The target is the bacterial mRNA interferase toxin RelE.

Target sequence: MSYSLQFHALALKEWKKLDASIREQFKKKLAERLQQPRVPSSALSGMRDCYKIKLRSIGYRLVYKVNDDILFVTVISIGKRERLEAYRQALRRMPSEE

Starting antibody Fv, with VH and VL each numbered sequentially: VH: QVQLQESGPGLVKPSETLSLTCTVSGFSVSRSSWHWVRQAPGKGLEWLGVIYRSGSTNYNTPFTSRLTISVDTSKNQFSLKLSSVTAADTAVYYCARAEGTILDHWGQGTLVTVSS VL: EIVLTQSPDFQSVTPKEKVTITCRASQSVVFSLHWYQQKPDQSPKLLIKHTKQLLSGIPSRFSGSGSGTDFTLTINSLEAEDAATYYCQQGVDVLATFGQGTKLEIK

All structures and binding outcomes here are computed predictions, with no experimental measurements behind them.

Q: Is binding to the target enhanced by VL S32→F together with VL G91→D?

A: No, predicted binding is diminished. VL S32 only grazes target L5, and VL G91 lies near target S4, L5 and F72. The variant cannot be placed reliably on the target. A bulky ring or a new charge may fit poorly here, but their effects cannot be separated.

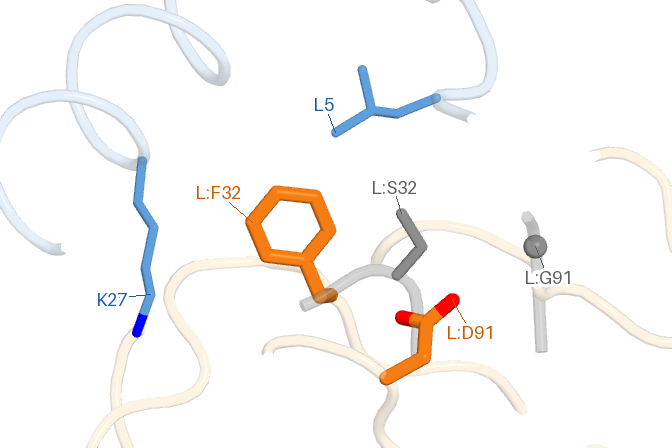
VL S32→F and VL G91→D, with old side chains in gray, new ones in orange, and target L5 and K27 in blue. Dashes in these pictures mark polar contacts in a single prediction; the description keeps to bonds found in a majority of the models.

Q: Consider VH E99→S. Does it raise, lower, or preserve binding?

A: It raises predicted binding greatly and is carried forward. In CDR-H3, the glutamate rested against target M1 and S2. Serine keeps the M1 contact, hydrogen-bonds to the S2 backbone and bonds through its own backbone to target S4, while VL K49 gains contact with S2. A small polar side chain probably lets the loop settle against the target's N-terminus.

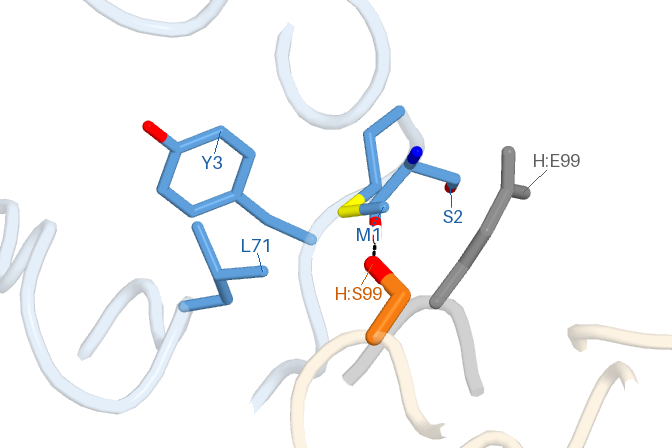
VH E99→S beside target M1, S2, Y3 and L71.

Q: Is VL F31→E harmful or helpful?

A: Very harmful, the prediction suggests. This CDR-L1 phenylalanine lies against target L5, K27, L30, A31 and L34, and with glutamate no dependable binding pose emerges. Despite the lysine, the patch is mostly hydrophobic, so burying a carboxylate there is probably costly.

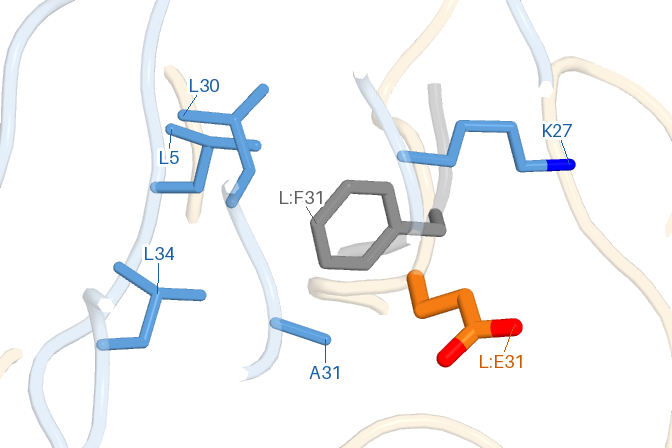
VL F31→E beside target L5, K27, L30, A31 and L34.

Q: Is binding enhanced by the VH S99→P variant?

A: No, modelled binding is diminished. Proline touches target M1, S2 and L71 and keeps the backbone bond to S4, but loses the hydrogen bond to S2. VH Y52 gains contact with target D69, and VL K52 forms a salt bridge with target E24. These gains apparently fail to offset a rigid, nonpolar ring in the loop.

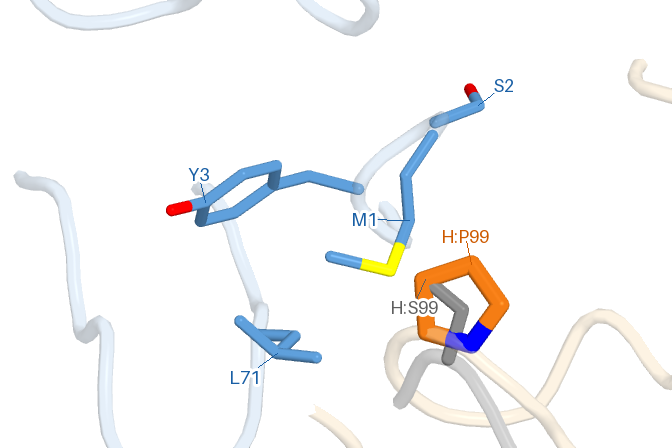
VH S99→P beside target M1, S2, Y3 and L71.

Q: Consider VL V30→M. Does it raise, lower, or preserve binding?

A: It lowers predicted binding sharply. Valine in CDR-L1 sits against the aromatic rings of target F7 and W15, whereas the methionine variant has no trustworthy pose. Both side chains are hydrophobic, so methionine's length and flexibility may be the difficulty.

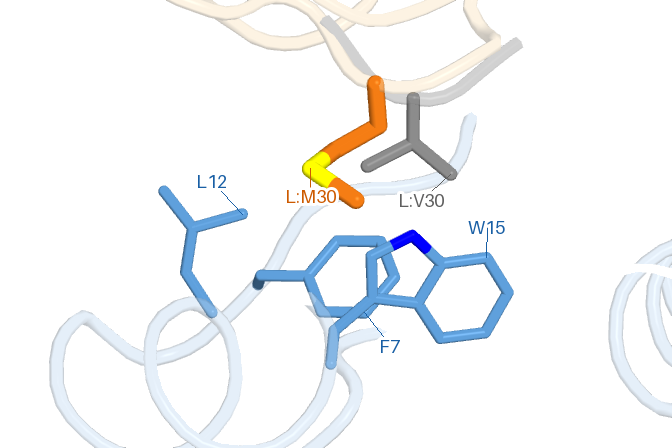
VL V30→M beside target F7, L12 and W15.

Q: Is VL V92→I harmful or helpful?

A: Helpful, by prediction, and it joins the best design so far. This CDR-L3 residue leans on target Q6 both before and after, so the contacts do not explain the gain. Isoleucine's extra carbon may fill the space more snugly.

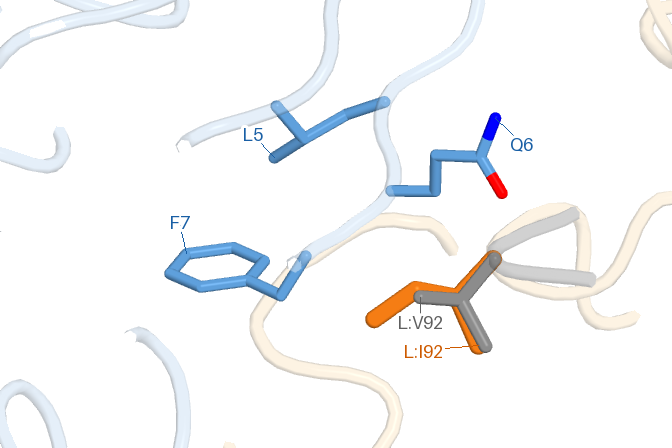
VL V92→I beside target L5, Q6 and F7.

Q: Is binding enhanced by VH R31→I together with VL G91→H?

A: No, computed binding is greatly diminished. VH R31 in CDR-H1 had no stable contact, and isoleucine only brushes target D69. In CDR-L3, histidine trades glycine's faint contacts for equally faint ones with target L5 and Q6. The antibody shifts: VH R53 gains a salt bridge to target D69 and VH G100 a backbone bond to target I70, but CDR-H2 loses earlier contacts with D68, D69 and I70. Crowding by histidine is a plausible but unisolated cause.

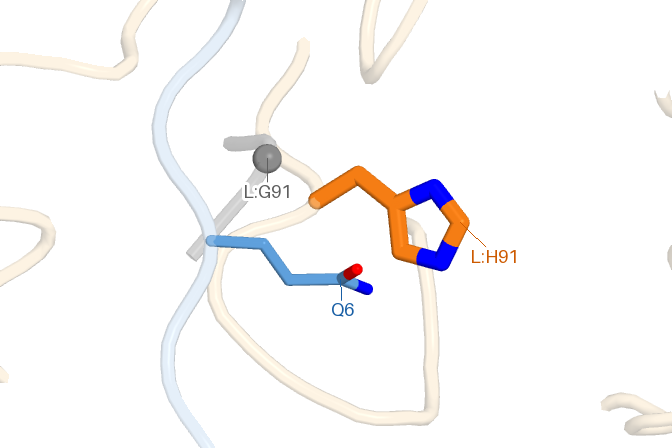
VL G91→H beside target Q6, with the old binder laid onto the new pose.

Q: Consider VH S99→E with VL I92→F. Does the pair raise, lower, or preserve binding?

A: It lowers predicted binding substantially. Glutamate still bonds to the backbone of target S2 but gives up serine's contacts with M1 and S4. Phenylalanine reaches target F7 as well as Q6. Elsewhere, VL F31 loses target A31 and VL K49 loses its packing with S2. Undoing the earlier serine substitution probably contributes, while phenylalanine's share is unknown.

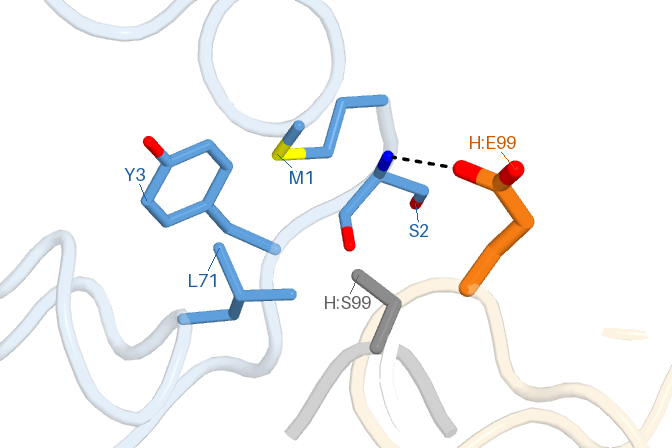
VH S99→E beside target M1, S2, Y3 and L71.

Q: Is VH S54→A with VL D93→T harmful or helpful?

A: Helpful, as modelled, and both are kept. Alanine in CDR-H2 drops serine's side-chain hydrogen bond to target D69 but retains the backbone one. Threonine in CDR-L3, like aspartate, only skims target F72. Its neighbor VL I92 now also meets target L5 and F7, which may explain the gain, though neither substitution can be credited alone.

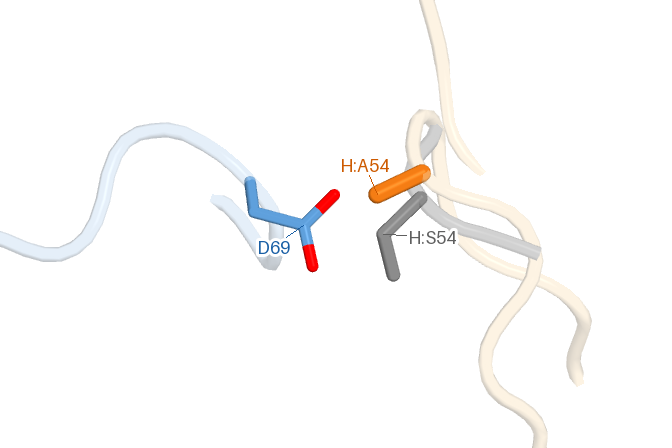
VH S54→A beside target D69.

Q: Is binding enhanced by the VH S99→V variant?

A: No, it is predicted to be much diminished. Valine keeps the backbone bond to target S4 but exchanges contacts with M1 and S2 for one with L71. Also lost are the links from VH A54 to target D69, VL H50 to target L34 and VL Q53 to target Q35. A branched, nonpolar side chain here seems to unsettle both chains.

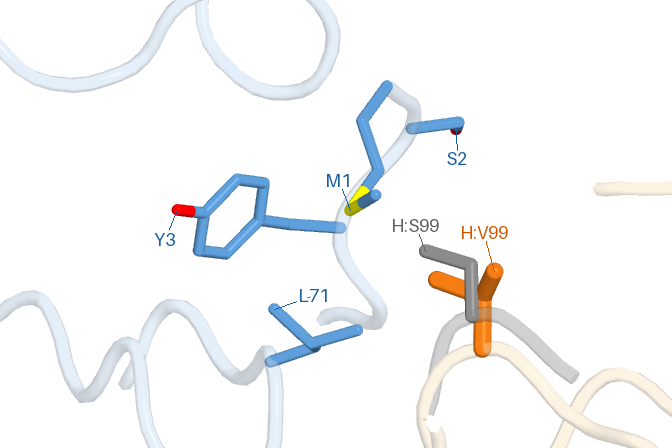
VH S99→V beside target M1, S2, Y3 and L71.

Q: Consider VH S99→E alone. Does it raise, lower, or preserve binding?

A: It lowers modelled binding steeply. Glutamate retains serine's contacts with target M1, S2 and S4 and adds packing on S2, while VL I92 loses target L5. The contacts hardly explain so large a drop. The cost may lie in confining a longer, charged side chain.

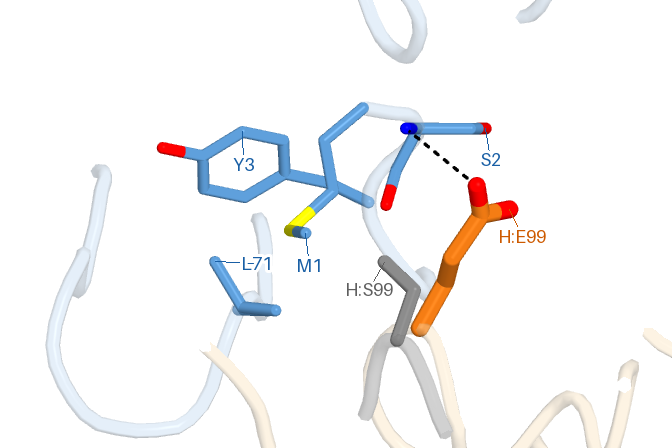
VH S99→E beside target M1, S2, Y3 and L71.

Q: Is VH A98→G with VL F31→I harmful or helpful?

A: Helpful, according to the prediction, and both enter the best design so far. Glycine in CDR-H3, like alanine, has only glancing contact with target M1 and L71. Isoleucine holds target L5 and K27 but releases L30, A31 and L34, and VL I92 loses target L5 and F7. These losses do not explain the improvement, and either substitution could be responsible.

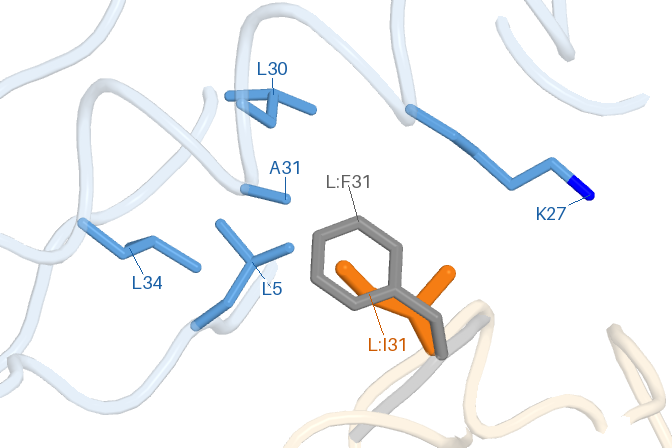
VL F31→I beside target L5, K27, L30, A31 and L34.

Q: Is binding enhanced by the VL S32→V variant?

A: No, expected binding is severely diminished. By this step, the CDR-L1 serine hydrogen-bonds to the backbone of target L5. Valine is bulkier and has no hydroxyl, which may be why the variant finds no convincing pose.

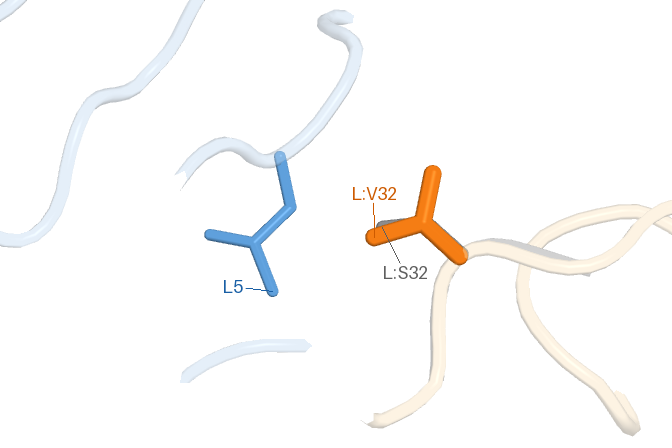
VL S32→V beside target L5.

Q: Consider VH S32→E with VL G91→F. Does the pair raise, lower, or preserve binding?

A: It lowers predicted binding greatly. The CDR-H1 serine grazed target M1 and L71, and glutamate grazes D69, I70 and L71. Where glycine made little contact, phenylalanine bonds through its backbone to target Q6. The antibody shifts, gaining contacts that include a salt bridge from VH R53 to target D69, but losing CDR-H2 hydrogen bonds to D68 and D69. The resemblance to the histidine step suggests that bulk at VL 91 displaces the antibody.

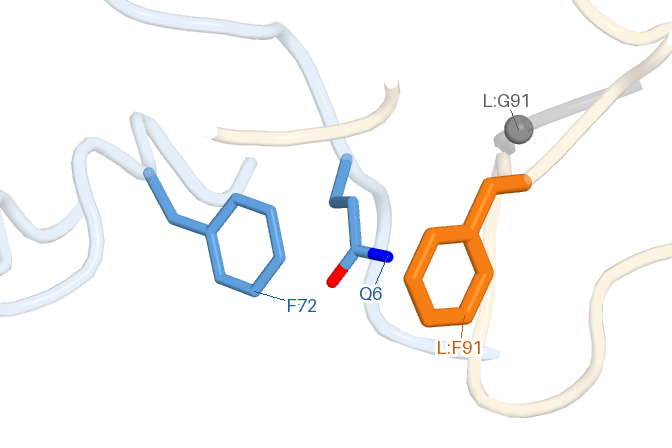
VL G91→F beside target Q6 and F72, with the old binder laid onto the new pose.

Q: Is VH I102→P harmful or helpful?

A: Very harmful, as computed. This CDR-H3 isoleucine lightly touches target S2, Y3 and S4, and proline brushes only S4. VH T101 gains a hydrogen bond to S4, and VH Y52 meets target D69 as VH R53 loses it. Proline restricts the backbone and lacks an amide hydrogen, so it may distort the loop.

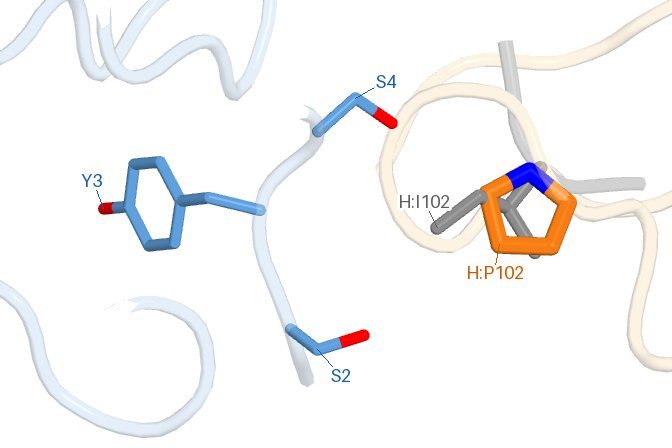
VH I102→P beside target S2, Y3 and S4.

Q: Is binding enhanced by VH S99→E together with VL V30→I?

A: No, predicted binding is far weaker. Serine at this step has only its backbone bond to target S4, to which glutamate adds contact with M1 and hydrogen bonds to S2. Isoleucine adds target L12 to valine's F7 and W15. Extra contacts need not mean a better design: glutamate was costly alone and is the likely cause, leaving isoleucine's effect unresolved.

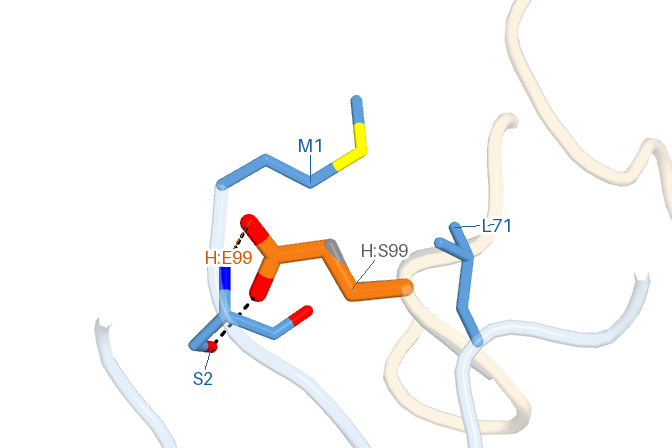
VH S99→E beside target M1, S2 and L71.

Q: Is VH G100→W with VH I102→Y harmful or helpful?

A: Very harmful, by prediction. The glycine skims target S4, I70, L71 and F72, and the isoleucine skims S2, Y3 and S4. With both replaced, the antibody cannot be positioned with confidence. CDR-H3 probably lacks room for one or both aromatic side chains.

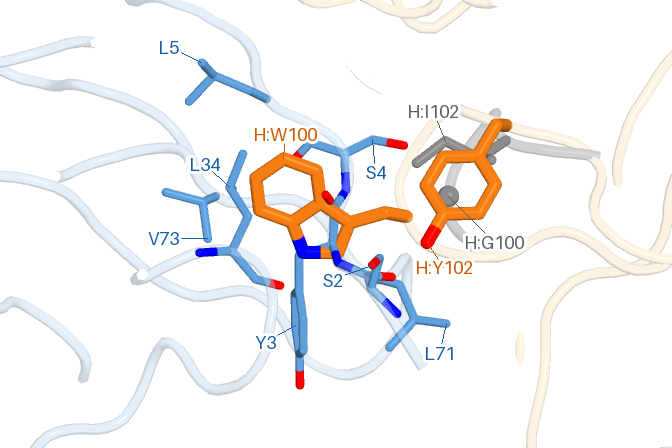
VH G100→W and VH I102→Y beside target S2, Y3, S4, L5, L34, L71 and V73, with the variant laid onto the earlier design's pose.

The best design overall carries VH S54→A, A98→G and E99→S, with VL F31→I, V92→I and D93→T. Its interface is modelled with confidence, and it is predicted to bind far better than the start.

Final sequence: VH: QVQLQESGPGLVKPSETLSLTCTVSGFSVSRSSWHWVRQAPGKGLEWLGVIYRAGSTNYNTPFTSRLTISVDTSKNQFSLKLSSVTAADTAVYYCARGSGTILDHWGQGTLVTVSS VL: EIVLTQSPDFQSVTPKEKVTITCRASQSVVISLHWYQQKPDQSPKLLIKHTKQLLSGIPSRFSGSGSGTDFTLTINSLEAEDAATYYCQQGITVLATFGQGTKLEIK

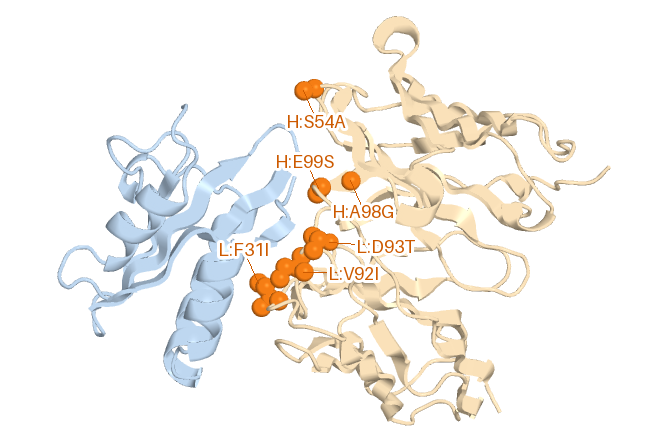
The whole final complex, with the target in pale blue, the binder in pale orange and side chains that differ from the start as orange spheres.

The predictions favor a binder that fits closely along RelE's N-terminal segment. The backbones of VH S99 and VH T101 hydrogen-bond to target S4, while VL K49, H50 and S32 bond to target S2, Y3 and L5, respectively. VH F27 and R97 cover target M1. The clearest preference is for small, polar serine, which outperforms glutamate, valine and proline at VH 99 and valine at VL 32.

Around this center, they favor compact, branched hydrophobic side chains: VL V30 on target F7 and W15, VL I31 on L5 and K27, VL I92 on Q6, and VL V94 on F72. VH Y52, R53 and A54 hold the target loop from D68 to I70, where a hydroxyl at VH 54 appears dispensable.

They disfavor glutamate at VL 31, methionine at VL 30 and proline at VH 102. Replacing the glycines at VL 91 and VH 100 also looks risky, although that evidence comes only from paired substitutions.